The target is a bacterial DUF2247 family protein.

Target sequence: MESQLLNNIIQKLQAIGFKINWTLLKIGYEGQDFLPKLISSNAISQYTECLVETMESDYELIVQLISPEDEMEFCEILEKLARDENVEQSIQQRKLRVYVVLEALETLPNDYFNGLLELTDTWVSLGLPDDCPHVVQGRNNTYTPQEYYTQDVFNSLLEKNKQWVRDEIEYIKSLEK

Starting minibinder sequence: SILTFNQQLRLYREDLQDQTGKNARVHVALLRLAEKTDPGSDLYKFALESAEKFKRNTAYYTRELAEFYRIYGTGDFSD

Co-folded model of the target and the binder:
């Protein structure tokens, strides 16, 4: 048998070791401020199918989510499932941010010029948060373009981005045990 | 509106196939849940009632897909 798996953000989050919960799925479905809509209703439905055989609670909502009448019902059920979860919404957002940075690193151009542009694009799109490991040319630094766009700067910032991902994953996992 | 007739047929067939498969898988999953669940519980009753619903849905989509093939054939509908 040959597996024809589509790249699926939920599967990637699980492979990292993050727990999947309804709040995470809702944020990824709706998108927020600097996070795009990352998780489709089809991906959520496929994930939800996997819960059926072992579900113990919310089973009426879980089954309804798999076969909703329309998108409005899908959204209502997802909201109900997420509403009573005792999880920090900000932590779920950070999981999705890790995914965005990981995808950027995995598809990053090899040359330093385009690599630095893509890393900058990634962090600008994420809103340049306070914990951003990346340095943007000319923003809060005295780099000229000639000083910034070099192999040495690219290698350094690439490593800082990778370390940020490792640290963020470890931190998030420590909160979820 | 901007899809060709063949593209619309392909999408509809894919939806019928997806619905058939989904309902069949959930039917089996609910039966497996019931096997692991206390027969006196609300969860057991729900699992069996829902399994019957998904079984009926599977039958419905199976018939819809067969009718699709009867009318449009089994080709790939390439443009």

However plausible they look, the structures and binding effects described here are computed predictions, not measurements.

Q: The first round makes R25H/R32M in the binder's first helix. Arg25 forms a salt bridge with target Glu49, and Arg32 rests against target Glu53. Is this a predicted upgrade or downgrade for binding?

A: A large downgrade. The variant has no reliable docked position, so the starting design remains the incumbent. Removing positive charge opposite these glutamates is a likely cause, though neither substitution can be blamed individually.

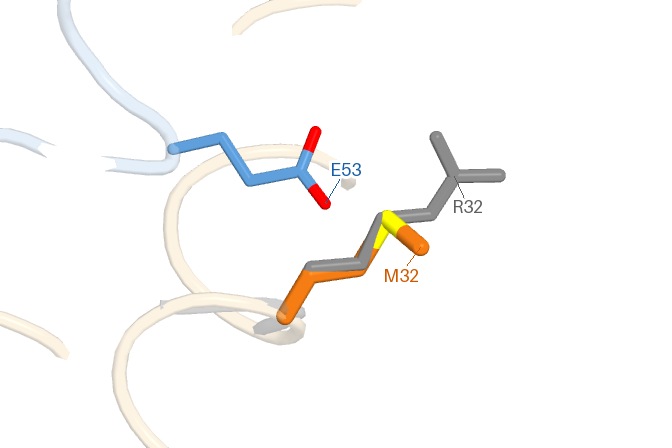
R32M is shown by target Glu53, overlaid on the earlier design's pose, with the old side chain gray, the new one orange and target residues blue. Here and below, any dashes link polar atoms that lie close in one sampled model; a bond that most other predictions lack is treated as absent in the text.

Q: Binder Leu33, in the first helix, lies against target Glu53 and Met55, while Asp76, in a loop, makes no lasting contact. Is L33K/D76P expected to engage the target more strongly?

A: Yes, more strongly, and both substitutions are carried forward. Lys33 keeps the leucine's contacts, adding a hydrogen bond to the Met55 backbone and a salt bridge with target Glu56. Pro76 stays off the interface. Lysine's long stem and charged tip plausibly suit this acidic target loop, but a contribution from the proline cannot be excluded.

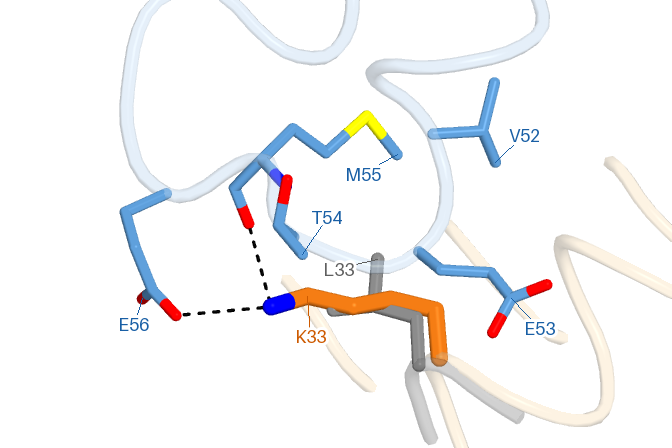
L33K is shown with target Val52, Glu53, Thr54, Met55 and Glu56.

Q: Phe46, in the binder's second helix, sits against target Tyr59, Glu60 and Val63. Relative to the incumbent, is F46L modelled as a tighter or looser binder?

A: Much looser. Leu46 still meets Tyr59 and Glu60 but loses Val63, and a new contact between binder Phe54 and target Ile66 does not compensate. The broad aromatic ring probably spans this stretch of target helix in a way leucine cannot.

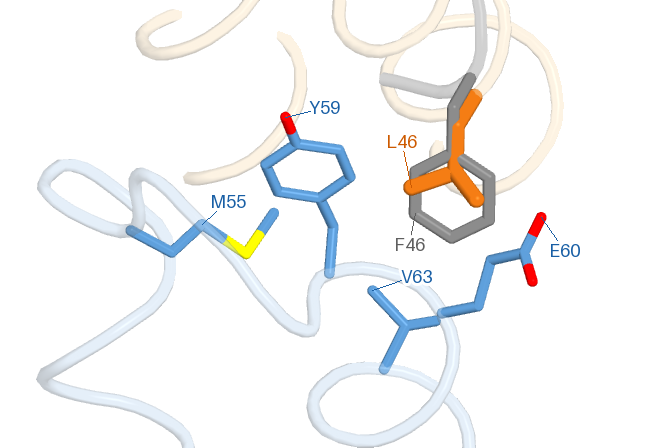
F46L is shown with target Met55, Tyr59, Glu60 and Val63.

Q: Binder Lys22, in the first helix, touches target Glu49 and Ile66 and hydrogen-bonds to the Ile66 backbone. Leu43, in the second, leans on target Tyr59. Does K22R/L43A leave predicted binding increased, decreased or unchanged?

A: Decreased. Arg22 hydrogen-bonds to target Asn42, touches Ser45 and Ile66, and forms a salt bridge with Glu49, but the backbone bond is gone. Ala43 still touches Tyr59. Either the lost bond or alanine's smaller surface could outweigh the new polar contacts.

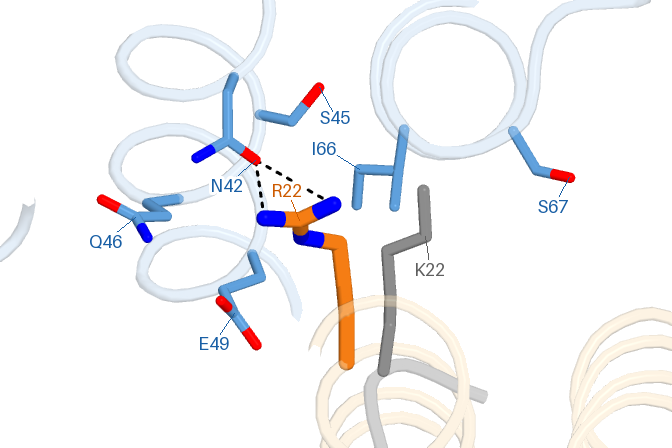
K22R is shown with target Asn42, Ser45, Gln46, Glu49, Ile66 and Ser67.

Q: K22Y/F46R replaces the binder lysine that bonds to the backbone of target Ile66 and the phenylalanine that covers target Tyr59, Glu60 and Val63. Upgrade or downgrade for computed binding?

A: A large downgrade, with no dependable placement on the target. Tyrosine lacks lysine's charged tip, and arginine puts a charge on a partly greasy patch. Both may hurt, and this round cannot separate them.

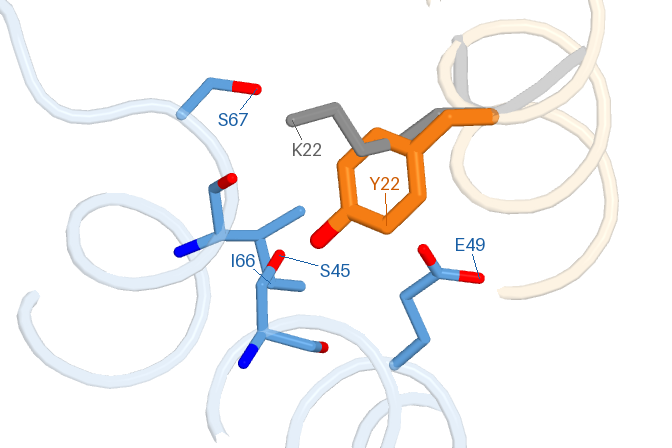
K22Y is shown overlaid on the earlier design's pose, with target Ser45, Glu49, Ile66 and Ser67.

Q: In the binder's second helix, Asp42 only grazes target Tyr59, while Phe46 reaches Tyr59, Glu60 and Val63. Will D42Y/F46L give stronger predicted engagement?

A: No, far weaker. Tyr42 settles against Tyr59 and Glu60 and hydrogen-bonds to the latter, but Leu46 again misses Val63. Since F46L alone brings a large loss, it is the likely culprit, and an aromatic ring a turn away does not rescue it.

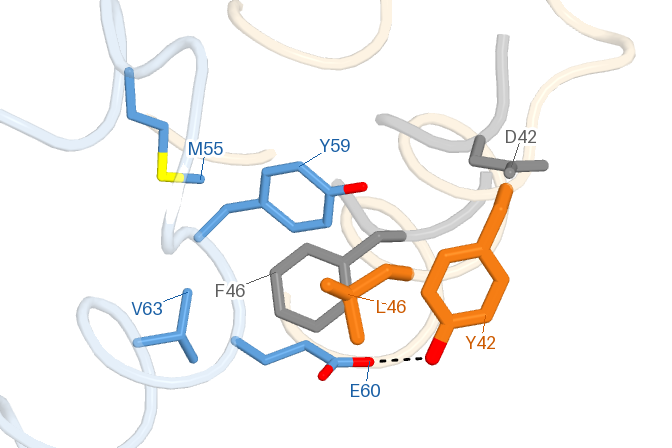
F46L and D42Y are shown with target Met55, Tyr59, Glu60 and Val63.

Q: Lys36, in the binder's first helix, makes a salt bridge with target Glu53 and a hydrogen bond to its backbone. Is K36R expected to bind more tightly or more loosely than the incumbent?

A: Neither; predicted affinity is about the same, and Lys36 stays. Arg36 only brushes Glu53, which suggests that these particular bonds add little, at least while a positive charge remains nearby.

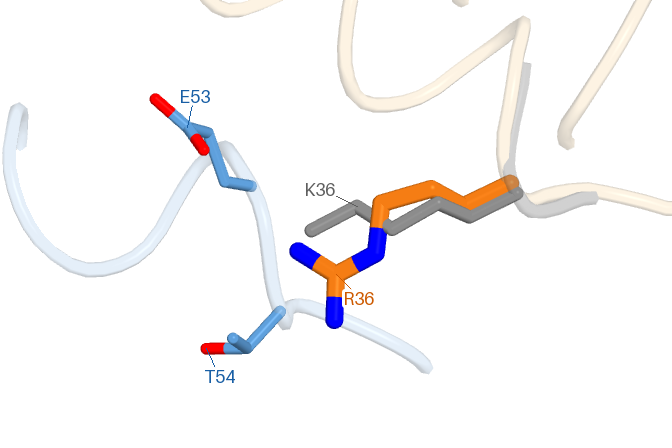
K36R is shown with target Glu53 and Thr54.

Q: In the binder's first helix, Val26 nestles against target Glu49 and Ile66, and Ala29 against target Val52. Is modelled binding increased, decreased or unchanged by V26E/A29V?

A: Greatly decreased, and no trustworthy pose emerges. Glu26 would put a negative charge beside Glu49 and the nonpolar Ile66, which seems the likelier problem. Valine is also less comfortable in a helix than alanine, so Val29 may share the blame.

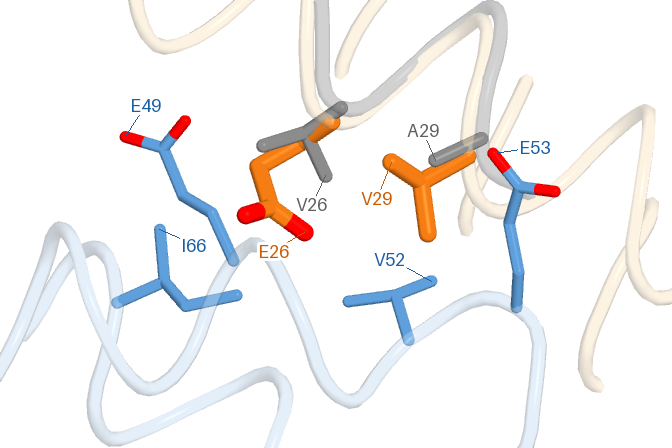
V26E and A29V are shown overlaid on the earlier design's pose, with target Glu49, Val52, Glu53 and Ile66.

Q: Phe5, early in the binder's first helix, has no persistent contact with the target. For predicted binding, is F5L an upgrade or a downgrade?

A: Neither; it is a sideways move and is not kept. Leu5 is also clear of the target, as fits a conservative change away from the interface.

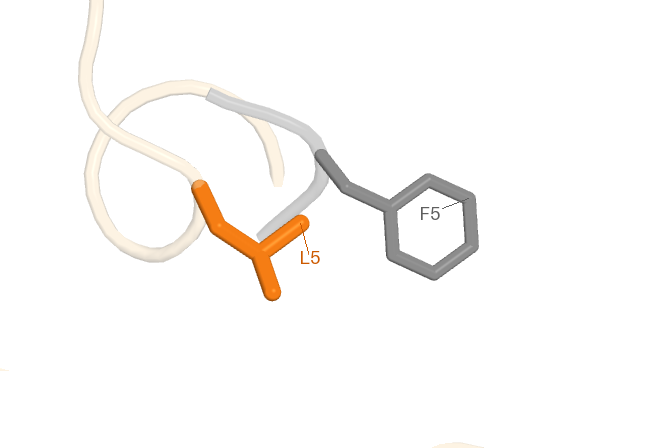
F5L is shown, with no target residue near enough to draw.

Q: Binder Lys22 bonds to the backbone of target Ile66, while Lys33 bonds to the backbone of target Met55 and pairs with Glu56. Should K22S/K33S engage the target more strongly in the model?

A: No, much less strongly, and the binder shifts position. Ser22 hydrogen-bonds to target Glu49, and Ser33 touches Met55 and hydrogen-bonds to Tyr59. Some contacts appear elsewhere, but binder Lys36 loses its salt bridge with Glu53 and binder Phe54 leaves Val63. Short, neutral serines apparently cannot supply the lysines' reach and charge, though each one's share is unknown.

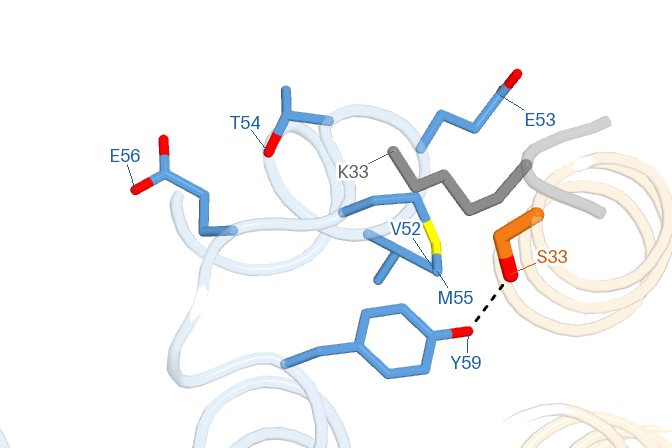
K33S is shown with target Val52, Glu53, Thr54, Met55, Glu56 and Tyr59.

Q: In the binder's first helix, Arg25 pairs with target Glu49 and Leu30 presses on target Val52. Is R25F/L30H a tighter or looser predicted binder than the incumbent?

A: Far looser, with no convincing docked arrangement. Phenylalanine cannot form the salt bridge, and histidine brings polarity to a hydrophobic contact. Both rounds that replace Arg25 fare badly, which points to its importance, but each also changes another residue.

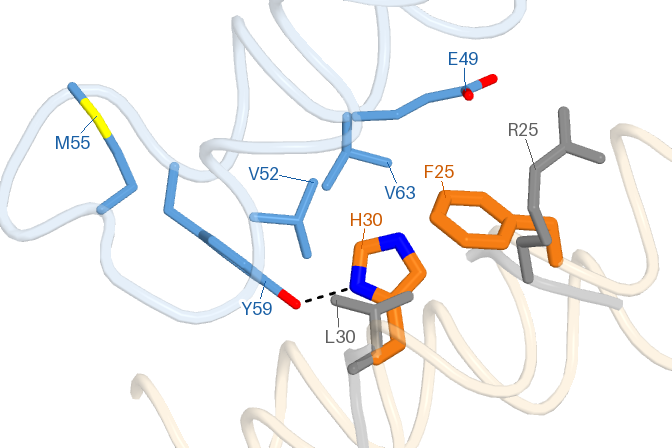
L30H and R25F are shown with target Glu49, Val52, Met55, Tyr59 and Val63.

Q: In the incumbent, binder Arg32 both rests on target Glu53 and forms a salt bridge with it. Ser50, in the second helix, just skims target Val63. Does R32Y/S50Y increase computed binding, decrease it or leave it unchanged?

A: It decreases it sharply, and the binder cannot be placed with confidence. Tyr32 gives up the charge pairing, while Tyr50 may be too bulky for the space by Val63. Either could account for the result.

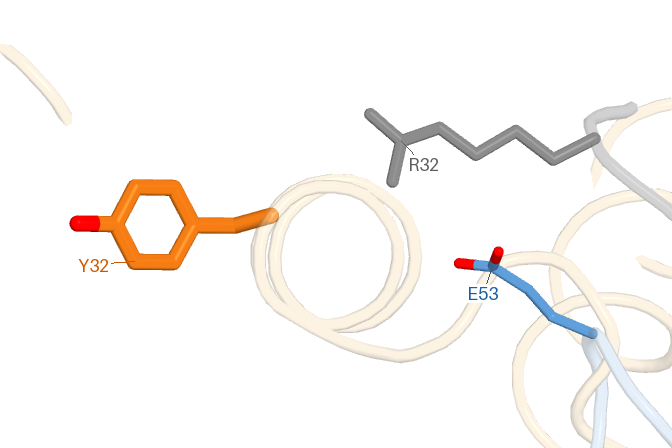
R32Y is shown overlaid on the earlier design's pose, with target Glu53.

Q: Leu43, near the start of the binder's second helix, lies on target Tyr59. Is L43P an upgrade or a downgrade for expected binding?

A: A large downgrade. Pro43 still touches Tyr59, so the contacts alone do not explain it. Proline may distort the helix that carries Phe46, or, like the earlier alanine, offer Tyr59 less surface than leucine does.

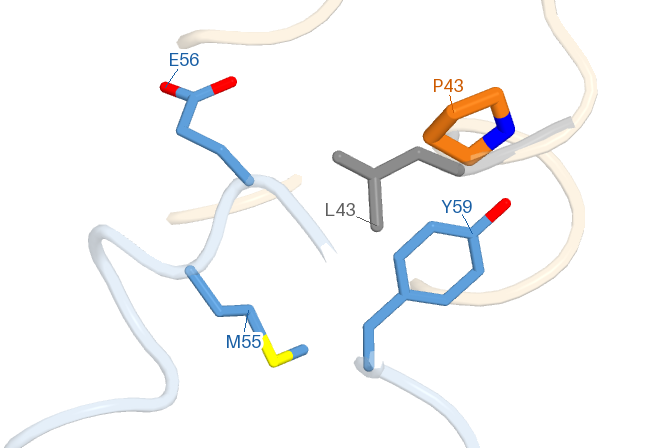
L43P is shown with target Met55, Glu56 and Tyr59.

Q: Tyr69, far along the binder's second helix, makes no regular contact with the target. Is Y69E predicted to let the binder engage more strongly?

A: Yes, more strongly, and Glu69 joins Lys33 and Pro76 in the new incumbent. It makes no regular contact either, so the interface offers no explanation. An indirect effect on the binder's own helices is possible but speculative.

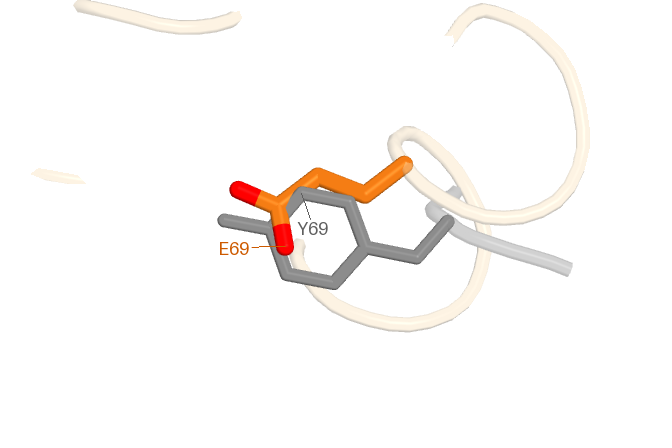
Y69E is shown, with no target residue close enough to appear.

Q: Binder Lys33 lies along target Glu53 and Met55, bonding to the Met55 backbone and pairing with Glu56. Against the incumbent, is K33A modelled as tighter or looser?

A: Much looser. Ala33 still touches Glu53 and Met55, but the hydrogen bond and salt bridge vanish, as does the bridge from binder Arg32 to Glu53. Binder Leu43 and Phe46 pick up contacts with Met55 without making up the loss. This substitution isolates Lys33 and, in line with the leucine and serine versions, suggests that its long reach and charged tip matter.

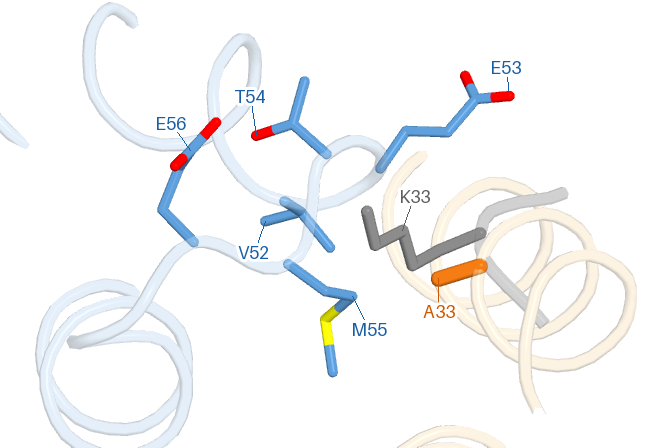
K33A is shown with target Val52, Glu53, Thr54, Met55 and Glu56.

Q: In the binder's first helix, Leu11 has no stable target contact and Ala29 touches target Val52. With L11I/A29L, is predicted binding increased, decreased or unchanged?

A: Essentially unchanged, so the incumbent stands. Ile11 stays off the target, while Leu29 reaches Glu49 and Glu53 as well as Val52. There seems to be room at position 29, making bulk alone an unlikely reason for the V26E/A29V result, but the extra contact brings no evident gain.

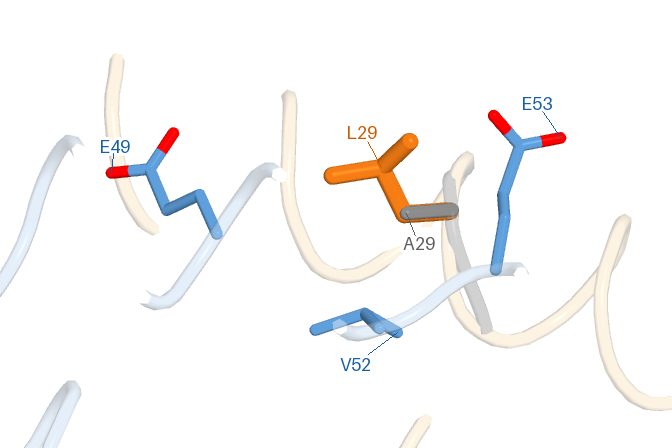
A29L is shown with target Glu49, Val52 and Glu53.

Q: In the binder's second helix, Phe46 covers target Tyr59, Glu60 and Val63, and Phe54 meets target Val63 and Ser67. Is F46L/F54W a computed upgrade or downgrade for binding?

A: A large downgrade, with no credible pose. F46L is already costly alone. Tryptophan does not repair the damage and may add crowding, but it is never tested by itself.

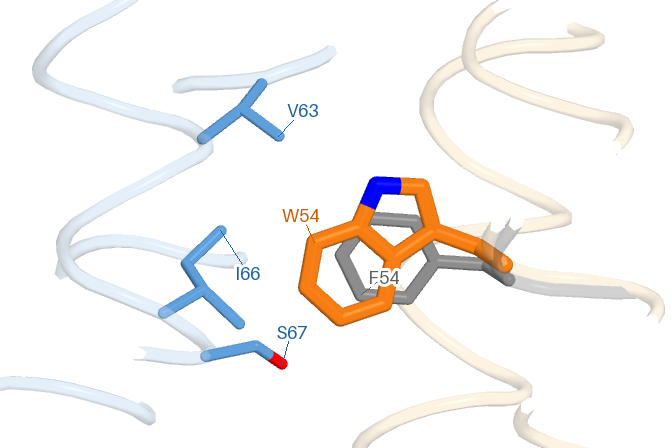
F54W is shown overlaid on the earlier design's pose, with target Val63, Ile66 and Ser67.

Q: Which design comes out best overall?

A: The one carrying L33K/Y69E/D76P. It is predicted to bind far better than the starting design, and its interface is modelled with confidence.

Final sequence: SILTFNQQLRLYREDLQDQTGKNARVHVALLRKAEKTDPGSDLYKFALESAEKFKRNTAYYTRELAEFERIYGTGPFSD

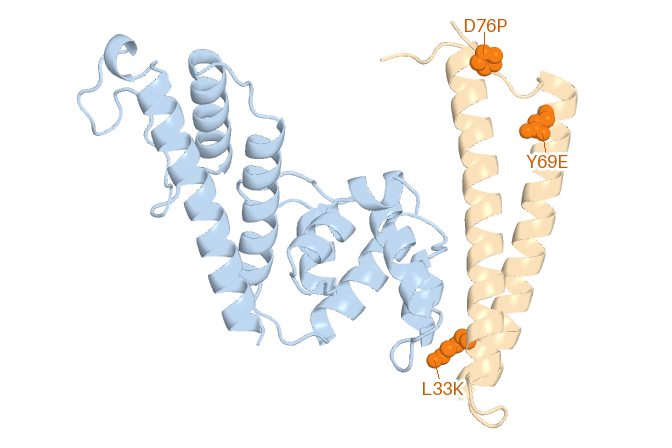
The whole final complex is shown with the target pale blue, the binder pale orange and the side chains that differ from the start as orange spheres.

Q: What does this target want from a binder?

A: The predictions favor long, positive side chains along the target's acidic residues, with hydrophobic ones beside them. The clearest case is binder Lys33, which reaches the Met55 backbone and Glu56. Arg25 facing Glu49, Arg32 facing Glu53 and Lys22 at the Ile66 backbone also look worth keeping, though that evidence comes from paired substitutions. Position 36 accepts lysine or arginine.

On the hydrophobic side, the predictions favor binder Phe46 across target Tyr59, Glu60 and Val63, and Leu43 on Tyr59. Binder Val26, Leu30 and Phe54 complete the cover of Ile66, Val52 and Val63, and position 29 takes alanine or leucine. Away from the interface, Glu69 helps for unclear reasons, and the role of Pro76 is unresolved.

The models argue against leucine at 46, proline at 43 and short side chains at 33. More tentatively, they disfavor removing the other positive charges, putting acidic or polar groups at 26 and 30, or adding bulk at 50. New contacts elsewhere do not reliably repay the loss of a key one.